User: The target is a bacterial protein containing a ketopantoate reductase N-terminal domain. What is its binding site like?

Target sequence: MNIDYLIIGQGLVGTWLGYFLKQRNISFLKVSRSPSSPNVISYENIDKSLLDSHTLIINTTPLGMYPNTESAPSIPYQHLTPSHYLFDLVYNPDKTIFLQNGEAMGAIIENGKDMLRIQADASWEIWNS

Starting minibinder, 63 residues: MTEKEILKESKRIMKEEGSLREVLEFAAMLRNFIAETAEEYGEEAAEKLEKELEKRFKKEFGQ

The two are predicted to dock like this:
Amino acid sequence: MNIDYLIIGQGLVGTWLGYFLKQRNISFLKVSRSPSSPNVISYENIDKSLLDSHTLIINTTPLGMYPNTESAPSIPYQHLTPSHYLFDLVYNPDKTIFLQNGEAMGAIIENGKDMLRIQADASWEIWNS
Amino acid sequence: MTEKEILKESKRIMKEEGSLREVLEFAAMLRNFIAETAEEYGEEAAEKLEKELEKRFKKEFGQ
């Protein structure tokens, strides 16, 4: 089963992650305020159908990172479900607004700090299955 | 961590097809490195570093 990725951000980190996913032939879509290619969309074009088909969502932006902790990517969080898995590369604070909003809808959440403690091998198997 | 070390580790991960967890850990470190540069040296310095790294990544892994 292929899991499509939604990568939020087009900066250095999102670009690097895109090269990795492309090398692995993993299908993904990028989100940017200024889309510049066919596989990049604007935030306003994210709807329920897109979120239903892109259940692994990775925030690569600095939104929500200390000290500007009240910001978050502008996605339609009300469409998230327990089938969604949210990764935020921010690890300060431990639970960003992005993650809080996803958790409120039942999504599985993880931050960069949690990834540094390798106990969630089950998460890895989900991504590789 | 230095820019040179970042490029070396990035190449290693791509060449060895590192685990997804390893990739995401590196991505998190990279984002924080840019953020720390902005905090210490200002937004202009961080933007320059980010553009330079992005250019090198495109050269190394693009096309």
């Amino acid at each position: 089963m292929n899991i499509d990725y939604l990568i939020i951000g087009q900066g250095l980190v999102g670009t690097w992650l895109g090269y990795f996913l492309k090398q692995r032939n993993i299908s993904f879509l990028k989100v940017s305020r200024s889309p510049s290619s066919p596989n990049v969309i604007s935030y306003e074009n994210i709807d329920k159908s897109l979120l239903d088909s892109h259940t692994l969502i990775i925030n690569t932006t600095p939104l929500g990172m200390y000290p500007n902790t009240e910001s978050a990517p502008s996605i339609p969080y009300q469409h998230l479900t327990p089938s969604h898995y949210l990764f935020d590369l921010v690890y300060n604070p431990d639970k960003t607004i992005f993650l809080q909003n996803g958790e409120a809808m039942g999504a599985i959440i993880e931050n960069g700090k949690d990834m540094l403690r390798i106990q969630a091998d089950a998460s890895w198997e989900i991504w590789n299955s | 961590m230095t820019e040179k070390e970042i490029l070396k580790e990035s190449k290693r991960i791509m060449k060895e097809e590192g685990s997804l967890r390893e990739v995401l850990e590196f991505a998190a470190m990279l984002r924080n490195f840019i953020a720390e540069t902005a905090e210490e040296y200002g937004e202009e310095a961080a933007e320059k570093l980010e553009k330079e790294l992005e250019k090198r990544f495109k050269k190394e892994f693009g096309q």

Expert: The site is largely hydrophobic. A target helix presents Leu12, Val13, Trp16, Tyr19 and Phe20, and all three binder helices meet it. The binder's second helix also reaches target Phe87, Met115 and the loop residues Pro62, Met65, Leu89 and Tyr91. All structures and binding effects discussed here are computed predictions, not measurements.

User: What happens with E50L and E54I together, in the binder's third helix?

Expert: The predicted effect is negative, so the starting sequence remains the working design. Binder Glu50 hydrogen-bonds to the backbone of target Leu12, and Glu54 to target Thr15. Both replacements still touch Leu12, and Ile54 adds target Gly11, but neither side chain can form those bonds. That loss may outweigh the added packing, though the two mutations cannot be judged separately.

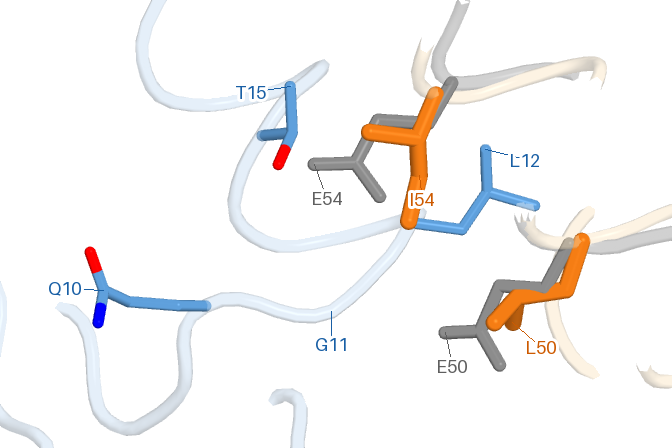
E50L and E54I near target Gly11, Leu12 and Thr15, with old side chains gray, new ones orange and target residues blue. The close-ups each come from a single predicted structure, whose polar contacts are dashed; some don't hold up in repeat predictions, and the text doesn't count them.

User: What about R31Y, in the second helix?

Expert: Its predicted effect is neutral, and the mutation is not kept. Binder Arg31 lies against target Val13, Pro62 and Leu89. Tyrosine retains Val13 and Leu89 but trades Pro62 for Val90, which looks like an even exchange.

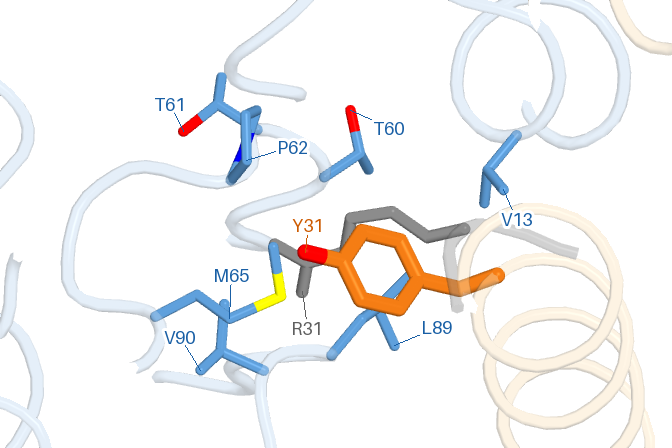
R31Y beside target Val13, Pro62, Leu89 and Val90.

User: How does a variant combining M14L, F26Y, A27Y and K58M fare?

Expert: The predicted effect is negative, and the working design stays. Binder Met14, in the first helix, spreads across target Trp16, Tyr19, Phe20 and Gln23, and binder Phe26 rests on Trp16. Binder Ala27 and Lys58 only graze the target. The variant cannot be placed reliably on the site, so there are no new contacts to show which mutation is responsible.

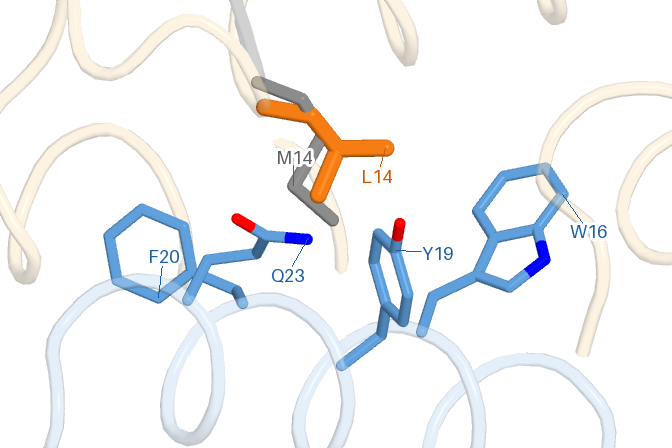
M14L with target Trp16, Tyr19, Phe20 and Gln23.

User: And I13V with R31F?

Expert: This pair has a positive predicted effect and enters the working design. In the first helix, binder Val13 touches target Trp16 as isoleucine did. Binder Phe31 keeps the arginine's partners and adds target Thr60, Thr61, Met65 and Val90, while binder Ala27 picks up target Leu17. A nonpolar ring without tyrosine's hydroxyl may settle more easily between these loops, although this variant does not separate the two mutations.

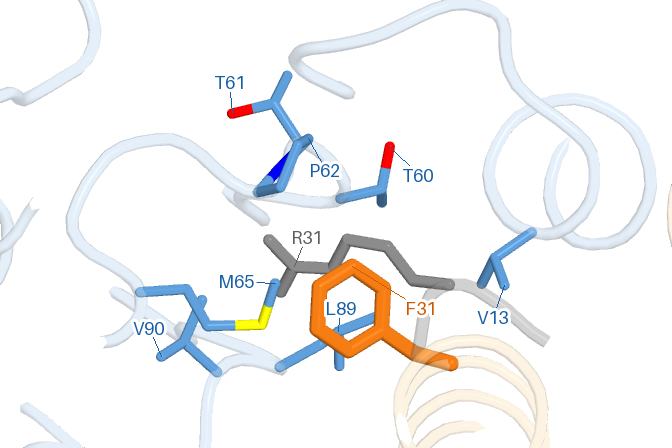
R31F among target Val13, Thr60, Thr61, Pro62, Met65, Leu89 and Val90.

User: What does A35M do, a turn further along the second helix?

Expert: The prediction is essentially unchanged, so alanine stays. Either side chain touches target Met65. With methionine, the binder shifts and its Phe31 loses contact with Met65, so the longer chain seems to rearrange the packing without improving it.

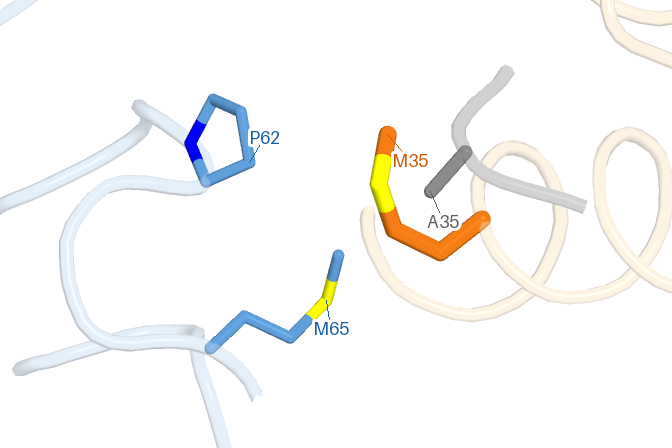
A35M next to target Pro62 and Met65.

User: What comes of F26G and E36M, in the same helix?

Expert: The predicted effect is strongly negative, and neither is kept. Binder Phe26 sits against target Trp16, which glycine hardly reaches, and binder Phe61 also loses that tryptophan. Binder Glu36 only brushes target Tyr91, and Met36 finds no lasting partner. Lost packing around Trp16 and glycine's tendency to destabilize helices are plausible causes, but E36M may contribute.

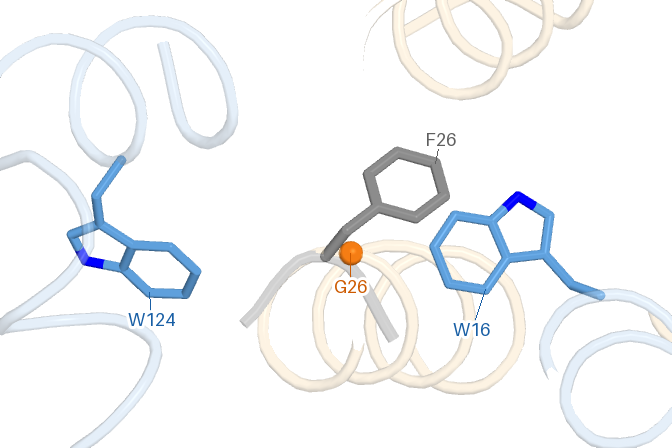
F26G with target Trp16 and Trp124.

User: How about V23A, near the start of the second helix?

Expert: Here the predicted effect is strongly positive, and Ala23 joins the working design. Like valine, it contacts target Trp16 and Phe20. The gains lie elsewhere: binder Val13 reaches target Phe20, binder Met14 meets target Gln23, and binder Arg21 forms a salt bridge with target Glu110, although a backbone hydrogen bond from binder Glu16 to target Arg24 is lost. The smaller side chain may let the neighboring helices seat better, and alanine also favors helix formation more than valine does.

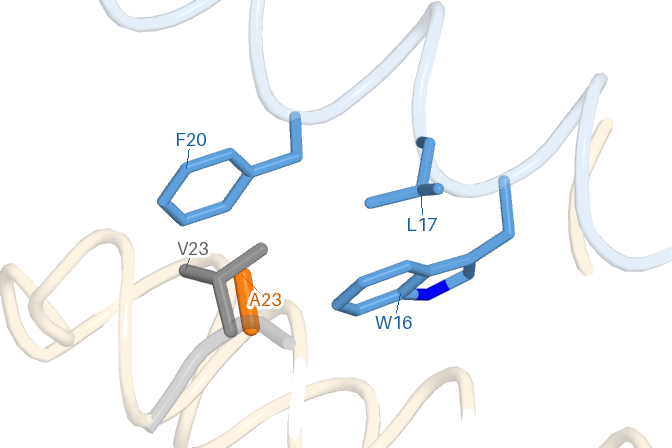
V23A facing target Trp16, Leu17 and Phe20.

User: What is the result of N32D?

Expert: It is neutral in the predictions, so Asn32 remains. Both side chains reach from the second helix to target Tyr91, and aspartate adds a hydrogen bond to it. The cost of drawing a charged group out of water may cancel that bond's benefit.

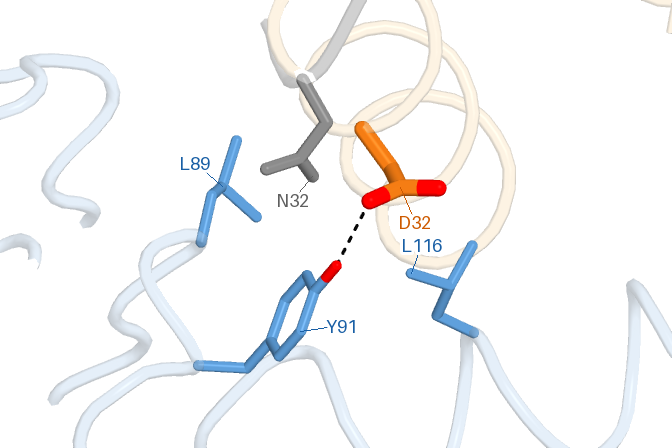
N32D near target Leu89, Tyr91 and Leu116.

User: What if E17G, F26V, A28Q and E54L come together?

Expert: Their combined predicted effect is positive, and all four are carried forward. Where binder Ala28 touches target Gly112, Gln28 also meets Leu89 and Met115 and hydrogen-bonds to the Leu89 backbone. In the binder loop after the first helix, Gly17 makes a backbone hydrogen bond to target Arg24, which Glu17 only skims. Binder Leu54 turns faint contacts with target Leu12 and Thr15 into firmer packing, and Val26 keeps target Trp16. Some hydrogen bonds elsewhere are lost, and no single mutation can take the credit.

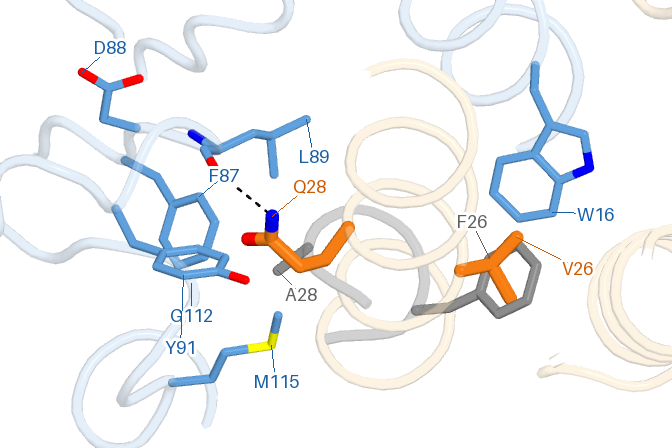
A28Q and F26V with target Trp16, Leu89, Gly112 and Met115.

User: What does F31R do in this setting?

Expert: Restoring arginine has a negative predicted effect, so Phe31 stays. The ring contacts target Thr60, Pro62, Met65, Leu89 and Val90. Arginine keeps only Met65 from that group, while adding a hydrogen bond to the target's Thr61 backbone. This single mutation supports the idea that the pocket prefers a nonpolar ring to a flexible, charged chain.

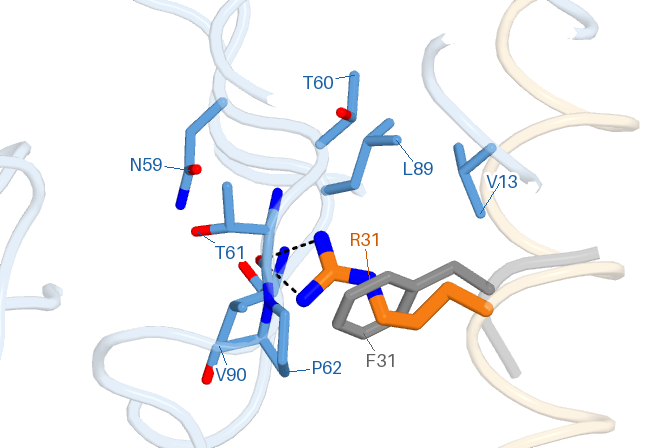
F31R among target Thr60, Thr61, Pro62, Leu89 and Val90.

User: And the charge reversal E25R, in the second helix?

Expert: Predicted binding hardly moves, and Glu25 is retained. Glutamate leans on target Met115, whereas arginine scarcely touches it, and binder Leu24 loses target Phe87. Neither side chain at position 25 forms a salt bridge with the target, which may be why its charge matters little.

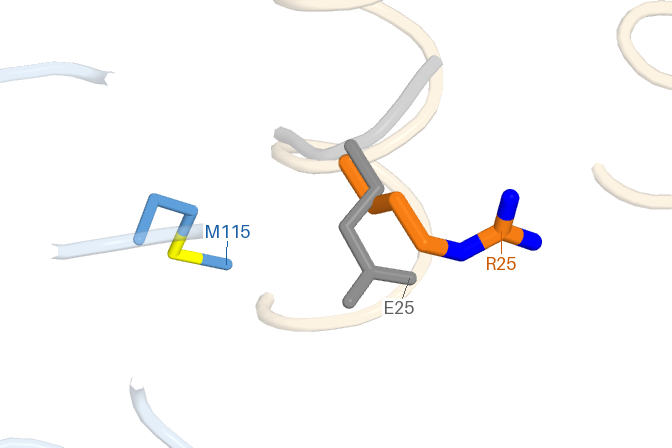
E25R beside target Met115.

User: What happens with Q28A?

Expert: The predicted effect is negative, so the working design keeps Gln28. Alanine touches target Leu116 but gives up the hydrogen bond to the Leu89 backbone and the packing against Leu89, Gly112 and Met115. Because this reverses just one of the four earlier mutations, it suggests that glutamine's reach and amide group contribute in their own right.

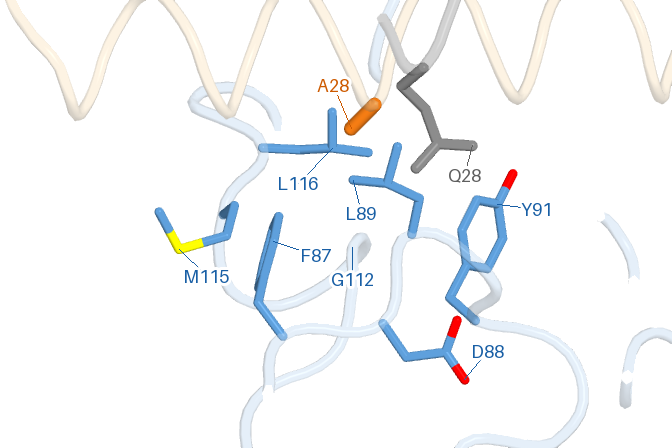
Q28A with target Leu89, Gly112, Met115 and Leu116.

User: How do R21Q and G62V fare as a pair?

Expert: They come out negative in the predictions, and both are dropped. In the working design, binder Arg21 now hydrogen-bonds to the backbone of target Met115 and lies along Gln119. Glutamine instead bonds to Gln119 and touches target Trp124. Near the binder's C-terminus, Val62 makes fuller contact with target Tyr19 than glycine does, but binder Leu24 loses target Ile58. These mixed changes do not clearly explain the result or single out either mutation.

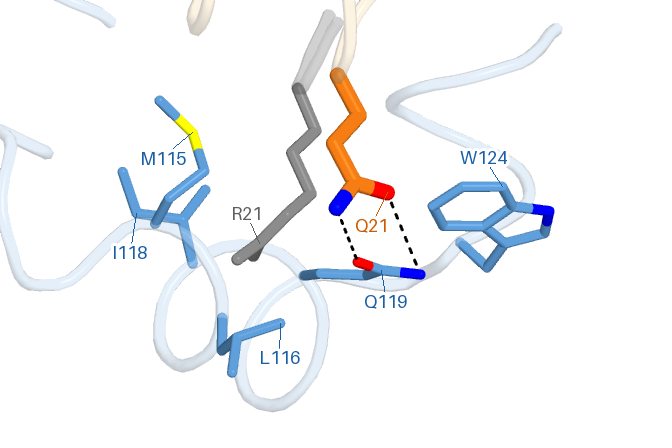
R21Q near target Met115, Gln119 and Trp124.

User: What about A27L, midway along the second helix?

Expert: Its predicted effect is negative, and Ala27 stays. Alanine only grazes target Val13 and Leu89, while leucine presses against both, plus Trp16 and Leu17. However, binder Val13, Met14 and Gly17 lose their backbone hydrogen bonds to target Arg24, with binder Gly18 bonding there instead. The extra bulk may prop the binder out of position, disturbing the end of its first helix.

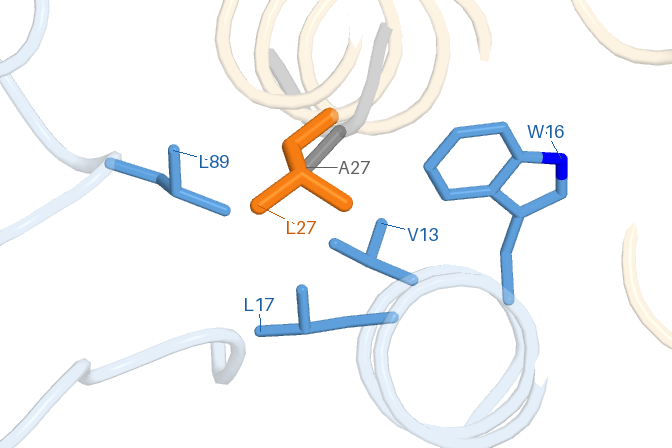
A27L facing target Val13, Trp16, Leu17 and Leu89.

User: What does A35V do?

Expert: The predicted effect is neutral, leaving the working design as it is. Valine touches target Met65, as alanine and methionine do, so extra size at this binder position appears to offer little.

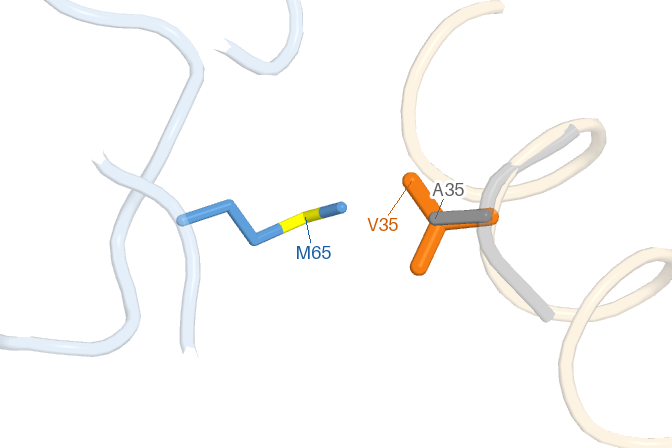
A35V next to target Met65.

User: And its neighbor, I34V?

Expert: Again the predicted effect is negligible, and Ile34 is kept. Isoleucine rests against target Leu12, which the shorter valine hardly reaches. Other binder residues, including Leu30, Leu53 and Phe57, also cover Leu12 and may make this contact dispensable.

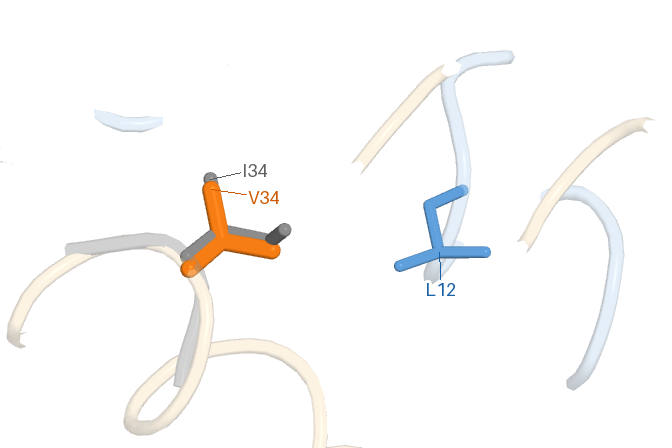
I34V beside target Leu12.

User: Which design is best overall?

Expert: It is the working design carrying I13V, E17G, V23A, F26V, A28Q, R31F and E54L. Its predicted binding is far better than that of the starting sequence, and its interface is modelled with confidence.

Final sequence: MTEKEILKESKRVMKEGGSLREALEVAQMLFNFIAETAEEYGEEAAEKLEKELLKRFKKEFGQ

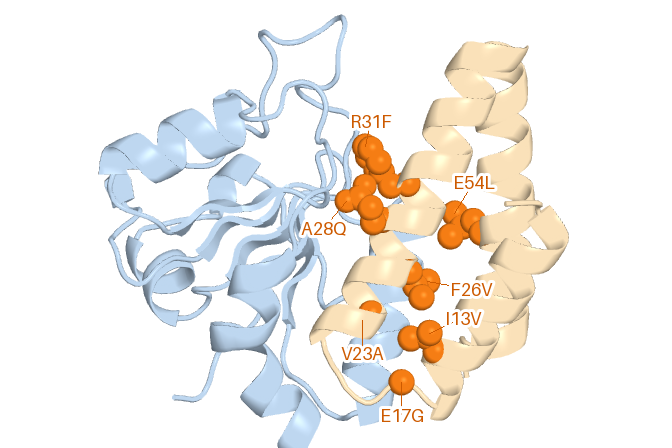
The final complex, with the target pale blue, the binder pale orange and side chains that differ from the start as orange spheres.

User: What does this target want from a binder?

Expert: The predictions favor broad hydrophobic cover of the target helix. Binder Val13, Met14, Val26, Leu30, Phe57 and Phe61 surround target Trp16, and binder Leu30, Leu53, Leu54 and Phe57 gather around target Leu12. Elsewhere, binder Leu24 meets target Ile58, Phe87 and Met115.

The clearest preferences come from single mutations in the binder's second helix: small alanines at 23 and 27, a glutamine at 28 to reach the target's Leu89 backbone, and a nonpolar phenylalanine at 31 between the target loops. Binder positions 25, 32, 34 and 35 tolerate the substitutions tried, without predicted gain.

The predictions argue against more bulk at 23 or 27, alanine at 28 and arginine at 31. With less certainty, since these come from combined mutations, they also discourage glycine at 26, replacing binder Met14 or Arg21, and removing the hydrogen bond from binder Glu50 to the target's Leu12 backbone. Added contact seems to help predicted binding only where the site has room for it.